User: What is the target, and where does the minibinder sit on it?
Target sequence: MPHLPRLSSGRSQALGLALSLLAGTQANAQSAGDVLDKMTPEQSTSYINGVVEGLAYARWLQDKPDRTGMACIYDWNYGDDAKANSRRLIAWLERHPDKPVGALVHTLIKKDCGA
Starting binder: SFSDEEIKKLLGKQGFVNAAVLPIGNRFALRVNVLFKDVKEKIEKLKKIKEKGIDFKVFPLMPINIDGKNYQPYVIVAKKDKFDELIKLLASSS

The predicted pose of the binder on its target:
């Protein structure tokens, strides 16, 4: 059982609300161009990792109790190929500056991790 | 080895709040939250642990606010054979 969404007390409720708000604003706010051109490297890294975390959690909700898909997404972003995957993602973002980062990240993760 | 509950308790006492662990292949991913005021100290602690030869990587997430407090989340990734040693060092008061 992954404990990554294990914010089970008041902290979990606050984090859940923050994720809901980010999901709404992400649909409207954060293009690839904004992330590449208007964020510091620290901000863009943190933003992209947050998007991946949300995708991993959504995959867990879809597949539970099977953790294979969530673990694939974590491995994609944090595993042995993370540097190569980050470079592929950056190149992909550069080609699609007007698209939402969430959609672009999801495309690459779906290609490597399915559903 | 440590249970998920033990890790959460031990690391929480050292300012690595709400720790959670996910196995990924031959590694563990450890997600923790660090209060903004403690980030510099905790990064220095991680740096010292790495200088001892423990191989791990640290990935920041977006800052979050929980109950009026600002946290910097991190995902820390280490090989399974080094993970218990990493937890022991993170849980130590020095």
């Amino acid at each position: 059982m992954p404990h990554l969404p294990r914010l089970s007390s008041g902290r979990s409720q606050a984090l859940g609300l923050a994720l809901s708000l980010l999901a709404g604003t992400q649909a409207n706010a954060q293009s690839a161009g904004d992330v590449l051109d208007k964020m510091t490297p620290e901000q863009s890294t943190s933003y992209i990792n947050g998007v991946v975390e949300g995708l991993a959690y959504a995959r867990w909700l879809q597949d539970k109790p099977d953790r294979t898909g969530m673990a694939c997404i974590y491995d994609w972003n944090y595993g042995d190929d993370a540097k190569a995957n980050s470079r592929r993602l950056i190149a992909w973002l550069e080609r699609h500056p007007d698209k939402p980062v969430g959609a672009l990240v999801h495309t690459l993760i779906k290609k490597d991790c399915g559903a | 080895s440590f249970s998920d509950e033990e890790i959460k308790k031990l690391l929480g006492k050292q300012g690595f709040v709400n720790a959670a662990v996910l196995p990924i292949g031959n590694r563990f991913a450890l997600r923790v939250n660090v209060l903004f005021k403690d980030v510099k100290e905790k990064i220095e602690k991680l740096k010292k642990i790495k200088e001892k030869g423990i191989d791990f990587k640290v990935f920041p997430l977006m800052p979050i606010n929980i109950d009026g407090k600002n946290y910097q989340p991190y995902v820390i990734v280490a090989k399974k054979d080094k993970f218990d040693e990493l937890i022991k060092l993170l849980a130590s008061s020095s």

Model: The target is a Rap1a immunity protein domain-containing protein from Hyphomicrobiales. The site is mostly helical, spanning target T45 to E53 and R67 to Y78, plus the loop residues G79 and D80. All structures and binding effects here are computed, not measured.

The starting binder engages it mainly through strands. Binder L22, I24 and A29 lie against target Y74, while binder F59, V75 and V77 gather around target Y78. Binder P60, L61 and M62 meet the T45 to E53 stretch, and binder R27 forms a salt bridge with target D80.

User: What happens with the binder mutations L22I and N33F?

Model: Together they are predicted to strengthen binding greatly, so this candidate becomes the current lead. On strand 1, L22 touches target M70 and Y74, whereas I22 touches A71 and Y74. The binder resettles, with its V75 reaching target Y74 and its M62 losing side-chain contact with target S46. Position 33 makes no lasting contact either way. Branched isoleucine may fit the helix better, but neither mutation can be credited alone.

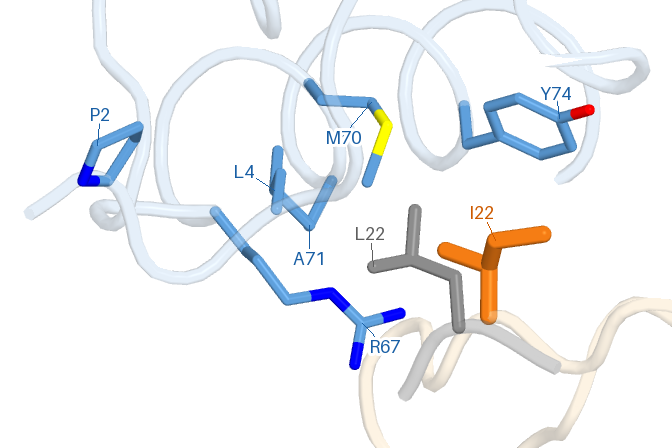
L22I is shown near target M70, A71 and Y74, with the old side chain gray, the new one orange and target residues blue. Dashes in these pictures mark polar contacts in a single prediction; the discussion ignores those that don't recur across predictions.

User: And I22M with R31F?

Model: This pair is predicted to weaken binding sharply, leaving no reliable placement for the binder. In the current lead, I22 rests against target A71 and Y74, and R31 on strand 2 forms a salt bridge with target E53. Methionine is longer and more flexible, and phenylalanine cannot pair with an acid, so either could be responsible.

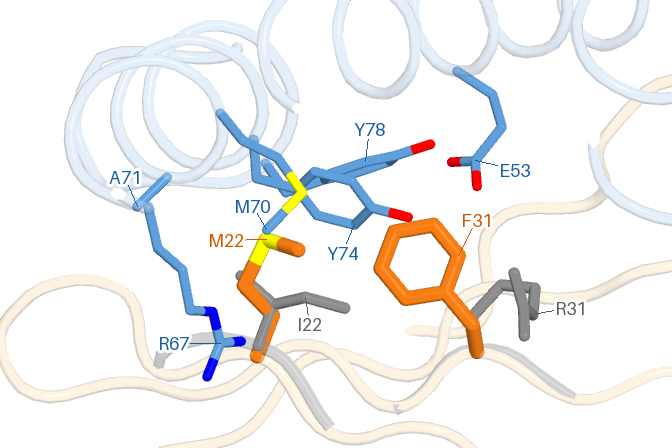
I22M and R31F are overlaid on the earlier design's pose, near target E53, A71 and Y74.

User: What about F28Y and D55E?

Model: They are predicted to strengthen binding, and both carry forward. Neither position 28 on strand 2 nor position 55 in a loop contacts the target consistently, before or after. The binder repositions, but the contacts do not explain the gain.

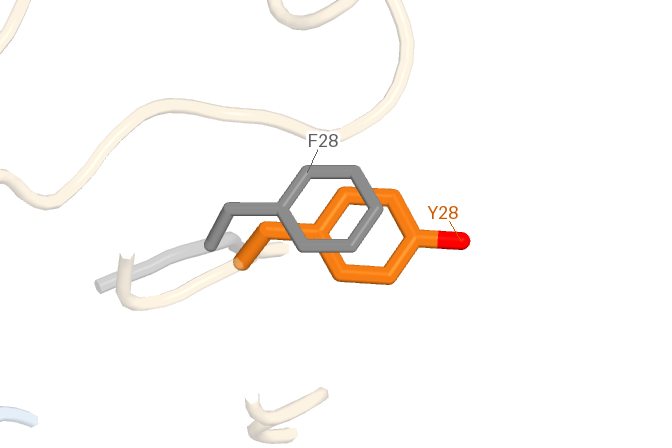
F28Y is shown with no target residue close enough to draw.

User: How do N18L and A29I fare?

Model: They are predicted to weaken binding severely, with no dependable pose, so the lead stands. The binder's loop residue N18 only grazes target H3, L4 and P5, while A29 on strand 2 lies against target Y74. Isoleucine may be too bulky there, though N18L could also contribute.

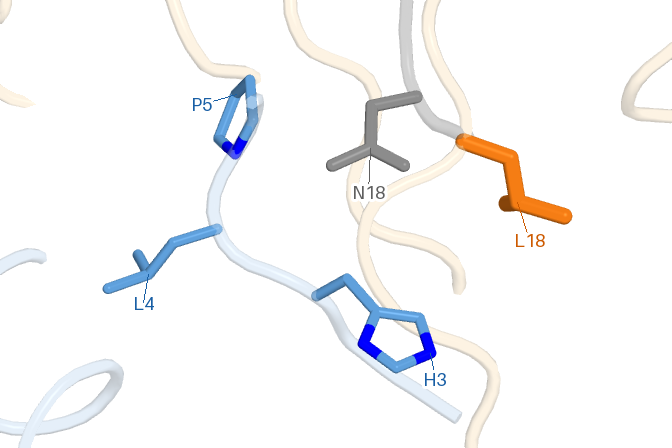
N18L is overlaid on the earlier design's pose beside target H3, L4 and P5.

User: What does V21F do?

Model: It is predicted to weaken binding substantially. The backbone of V21, on strand 1, hydrogen-bonds to target R67, but F21 keeps no stable contact. As the binder moves, its P60 picks up target T45 and its V75 loses target Y74. The large ring probably disturbs how the strand sits, which could break even a backbone bond.

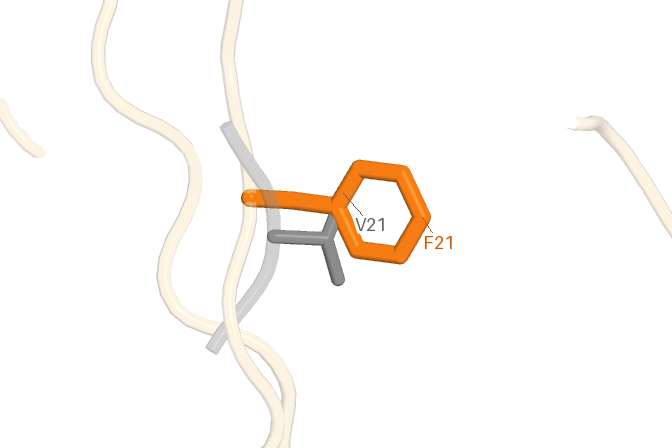
V21F is shown with no target residue within drawing range.

User: And D4S?

Model: This candidate is predicted to weaken binding by a wide margin. D4, on the binder's first helix, only brushes target M1 and R67. Serine loses even that, and the binder moves. The acid's attraction to arginine may matter more than such light contact suggests.

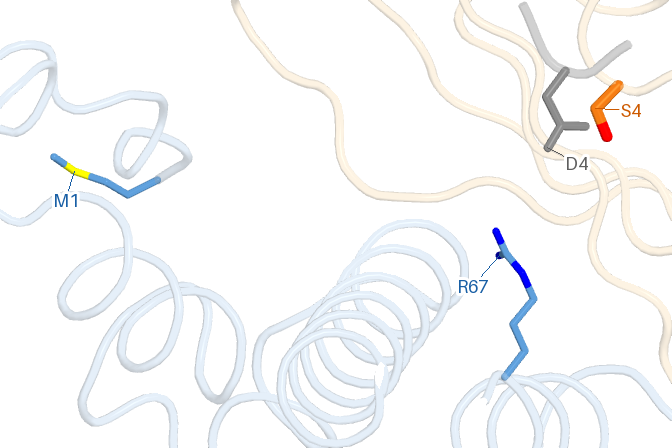
D4S is shown with target M1 and R67.

User: What about R31M?

Model: On its own, it is predicted to weaken binding drastically, and no convincing pose remains. R31 forms a salt bridge with target E53 and a hydrogen bond to the backbone of target H3. Methionine keeps much of the length but has no charge or hydrogen-bond donor. Losing those may also account for the earlier result with R31F.

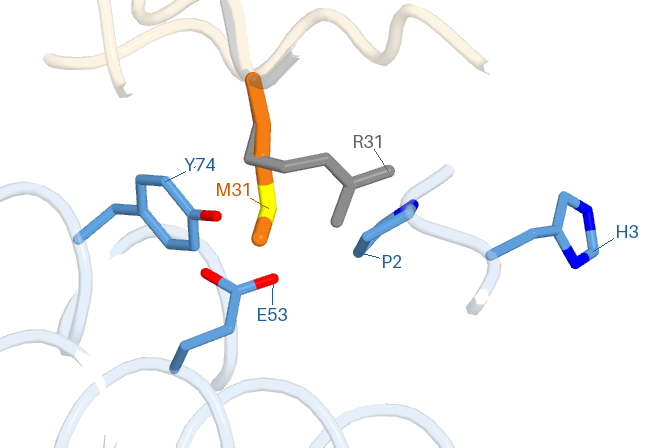
R31M is overlaid on the earlier design's pose near target H3, E53 and Y74.

User: How does D4E compare?

Model: It is predicted to strengthen binding and joins the current lead. Where aspartate only skims target M1 and R67, glutamate forms a salt bridge with R67. Its extra methylene plausibly brings the same charge within reach.

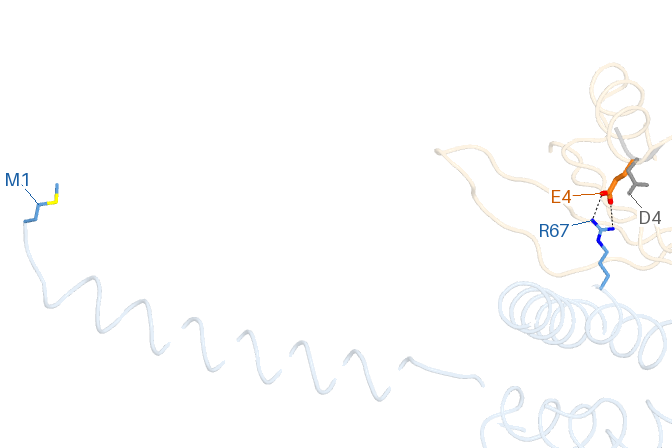
D4E is shown alongside target M1 and R67.

User: And K57R?

Model: This mutation is predicted to strengthen binding too, and it is kept. It preserves the positive charge on strand 3, but neither side chain touches the target reliably. The binder's placement changes, with no direct contact to explain the benefit.

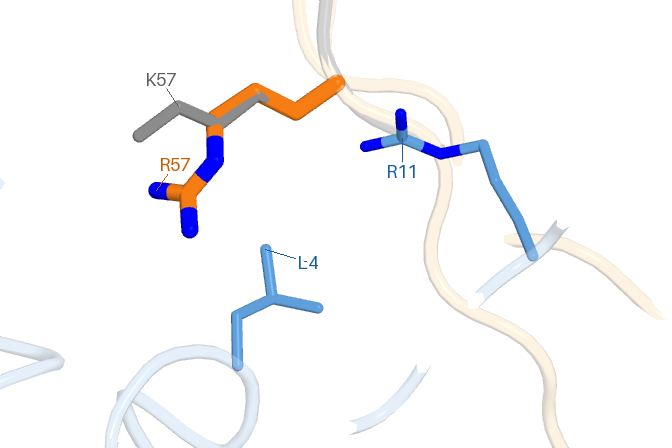
K57R is shown with target L4 and R11, with the old binder overlaid on the new pose.

User: What happens with F59D and V77T?

Model: They are predicted to weaken binding heavily, and the binder's position becomes uncertain. F59 on strand 3 and V77 on strand 5 both press against target Y78. A charge and a hydroxyl probably spoil this hydrophobic cradle, though their shares cannot be separated.

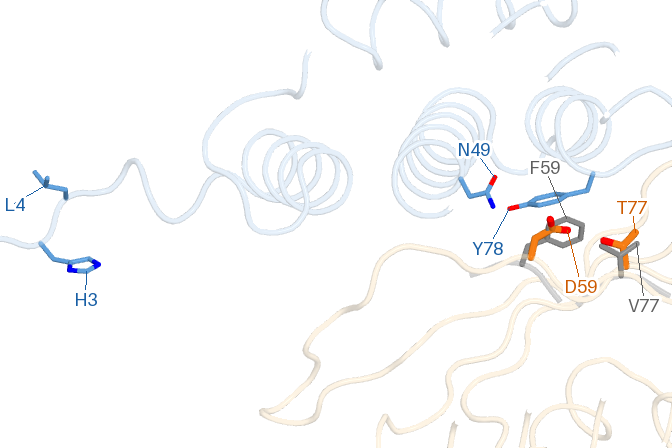
F59D and V77T are shown with target H3, L4, N49 and Y78.

User: What about F59L alone?

Model: It is also predicted to weaken binding greatly, again without a trustworthy pose. Leucine stays hydrophobic but lacks the broad, flat ring that F59 sets against target Y78. Along with the aspartate result, this suggests that size or aromatic character matters here.

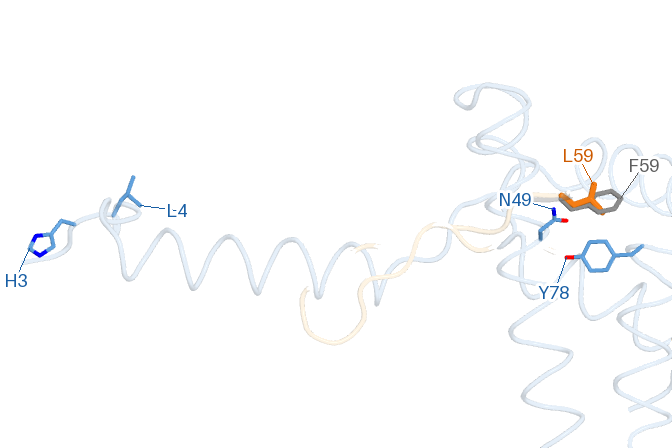
F59L is shown with target H3, L4, N49 and Y78.

User: How do I22V and V75R do?

Model: The two are predicted to weaken binding considerably. V22 keeps target Y74 but loses I22's contact with target A71. On strand 5, V75 nestles against target Y74 and Y78, while R75 still touches Y78, hydrogen-bonds to Y74 and forms a salt bridge with target E53.

The binder moves, however, and although its P60 gains target T45, its A29 leaves Y74, its R31 loses E53, and its M62 loses a backbone hydrogen bond with target S46. The new arginine may compete with R31, but I22V could share the cost.

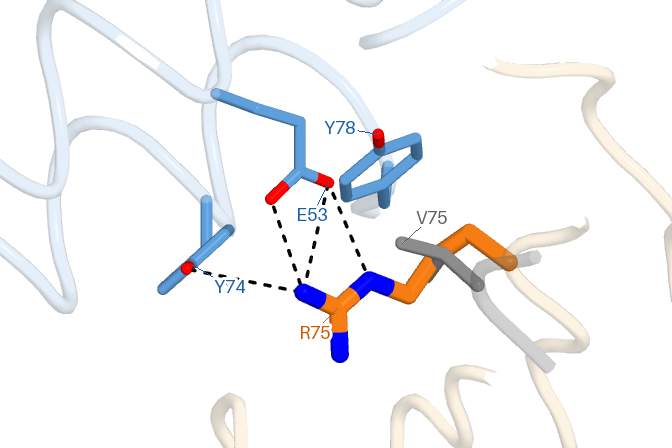
V75R is shown with target E53, Y74 and Y78.

User: And I64Y with the binder's own Y74F?

Model: They are predicted to leave binding about the same, so the lead is unchanged. On strand 4, Y64 reaches target L4, where I64 has no regular contact. Binder position 74, on strand 5, has none with either ring. The binder adjusts its seat, and the added contact brings no evident net gain.

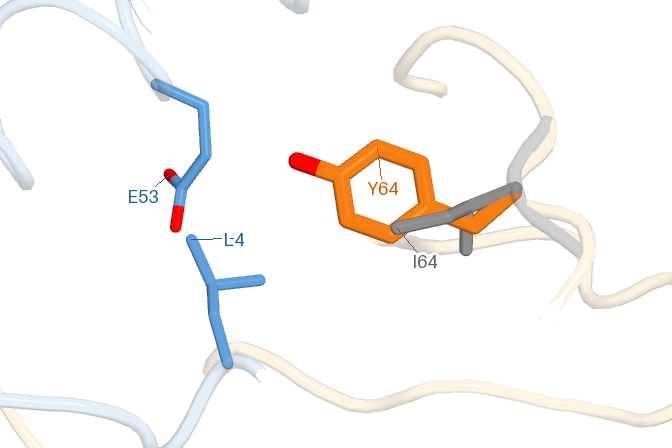
I64Y is shown with target L4 and E53, with the old binder overlaid on the new pose.

User: What does E4M do?

Model: It is predicted to weaken binding markedly. The salt bridge to target R67 disappears, methionine finds no stable partner, and the binder moves. Length without charge appears insufficient.

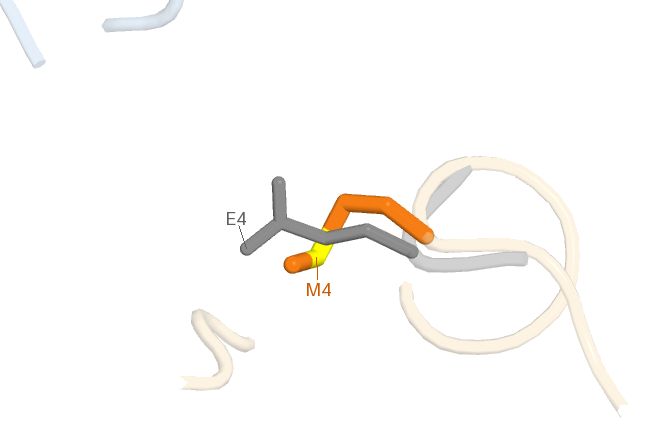
E4M is shown with the old binder overlaid on the new pose and no target residue close enough to draw.

User: What about L61F?

Model: It is predicted to weaken binding, though less than E4M. The binder's loop residue L61 lies against target N49 and E53. Phenylalanine keeps both and adds target G50, but the binder shifts, perhaps because the ring is too bulky for that helix surface.

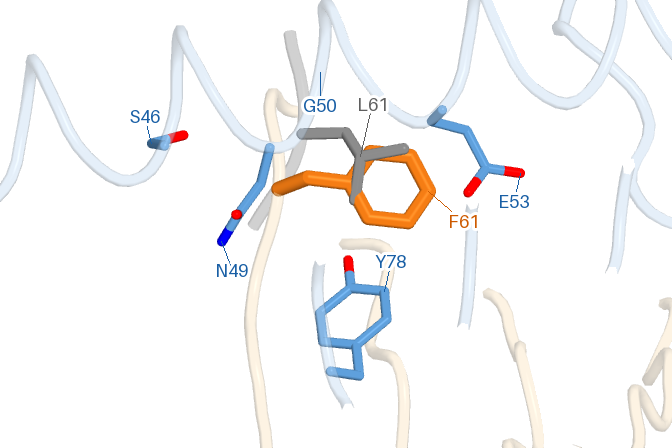
L61F is shown with target S46, N49, G50, E53 and Y78.

User: And E4L?

Model: Leucine is predicted to weaken binding steeply, and the binder cannot be placed with confidence. A hydrophobic side chain cannot reproduce glutamate's salt bridge with target R67, which is the likely cause.

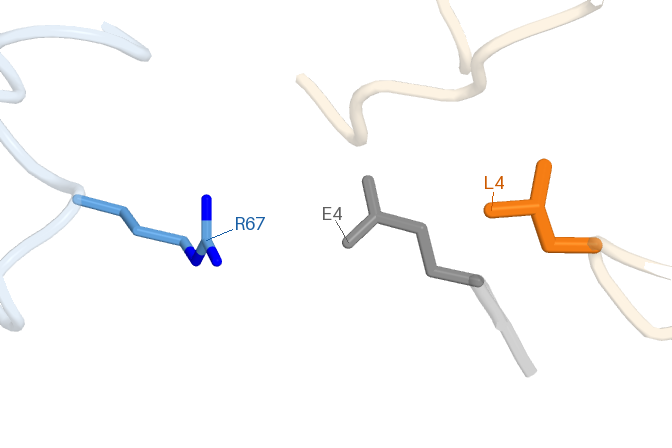
E4L is shown with target R67.

User: How does E4G fare?

Model: It too is predicted to weaken binding greatly. The bridge to target R67 is gone, nothing replaces it, and the binder moves. Glycine may also loosen the helix, but lost charge is what it shares with serine, methionine and leucine here.

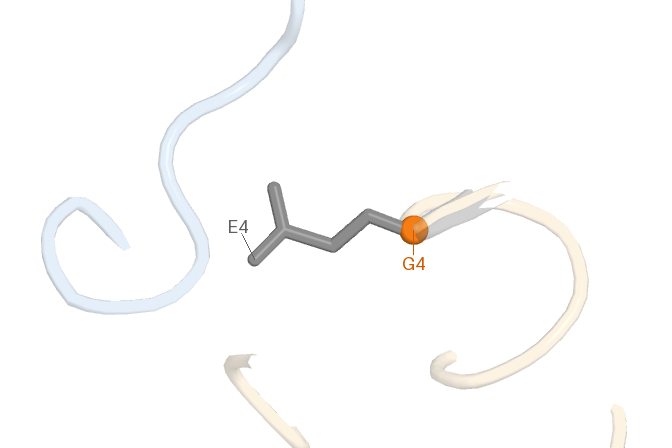
E4G is shown with the old binder overlaid on the new pose and no target residue near enough to draw.

User: Which design comes out best?

Model: The best carries D4E, L22I, F28Y, N33F, D55E and K57R. It is predicted to bind far more strongly than the start, with a confidently modelled interface.
Final binder: SFSEEEIKKLLGKQGFVNAAVIPIGNRYALRVFVLFKDVKEKIEKLKKIKEKGIEFRVFPLMPINIDGKNYQPYVIVAKKDKFDELIKLLASSS

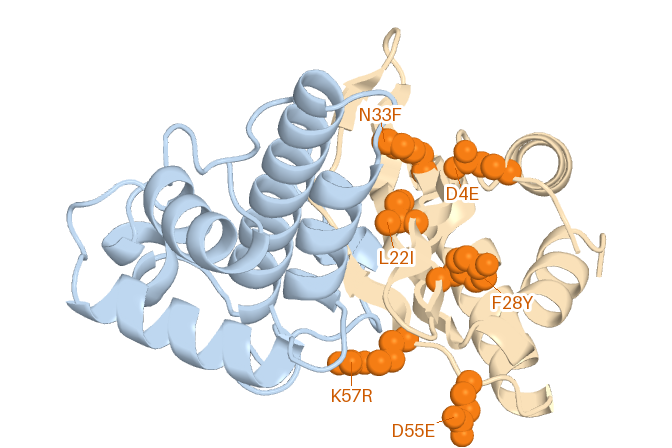
The final complex shows the target in pale blue, the binder in pale orange and the side chains that differ from the start as orange spheres.

User: What does this target want from a binder?

Model: The predictions favor a close-fitting hydrophobic surface around target Y74 and Y78, built from binder I22, I24, A29, F59, V75 and V77. They support an aromatic ring at 59 and, less directly because those mutations come in pairs, isoleucine at 22, a small residue at 29 and valines at 75 and 77.

Around that patch, they favor complementary charges: binder E4 for target R67, and binder R31 for target E53. The salt bridge from binder R27 to target D80 is also present, though untested. Backbone hydrogen bonds link binder V21, P60 and M62 to target R67, N49 and S46, respectively.

The changes to avoid are uncharged residues at binder positions 4 and 31, phenylalanine at 21 or 61, and probably polar side chains in the hydrophobic patch. Added contacts do not guarantee stronger predicted binding, especially when existing ones are displaced.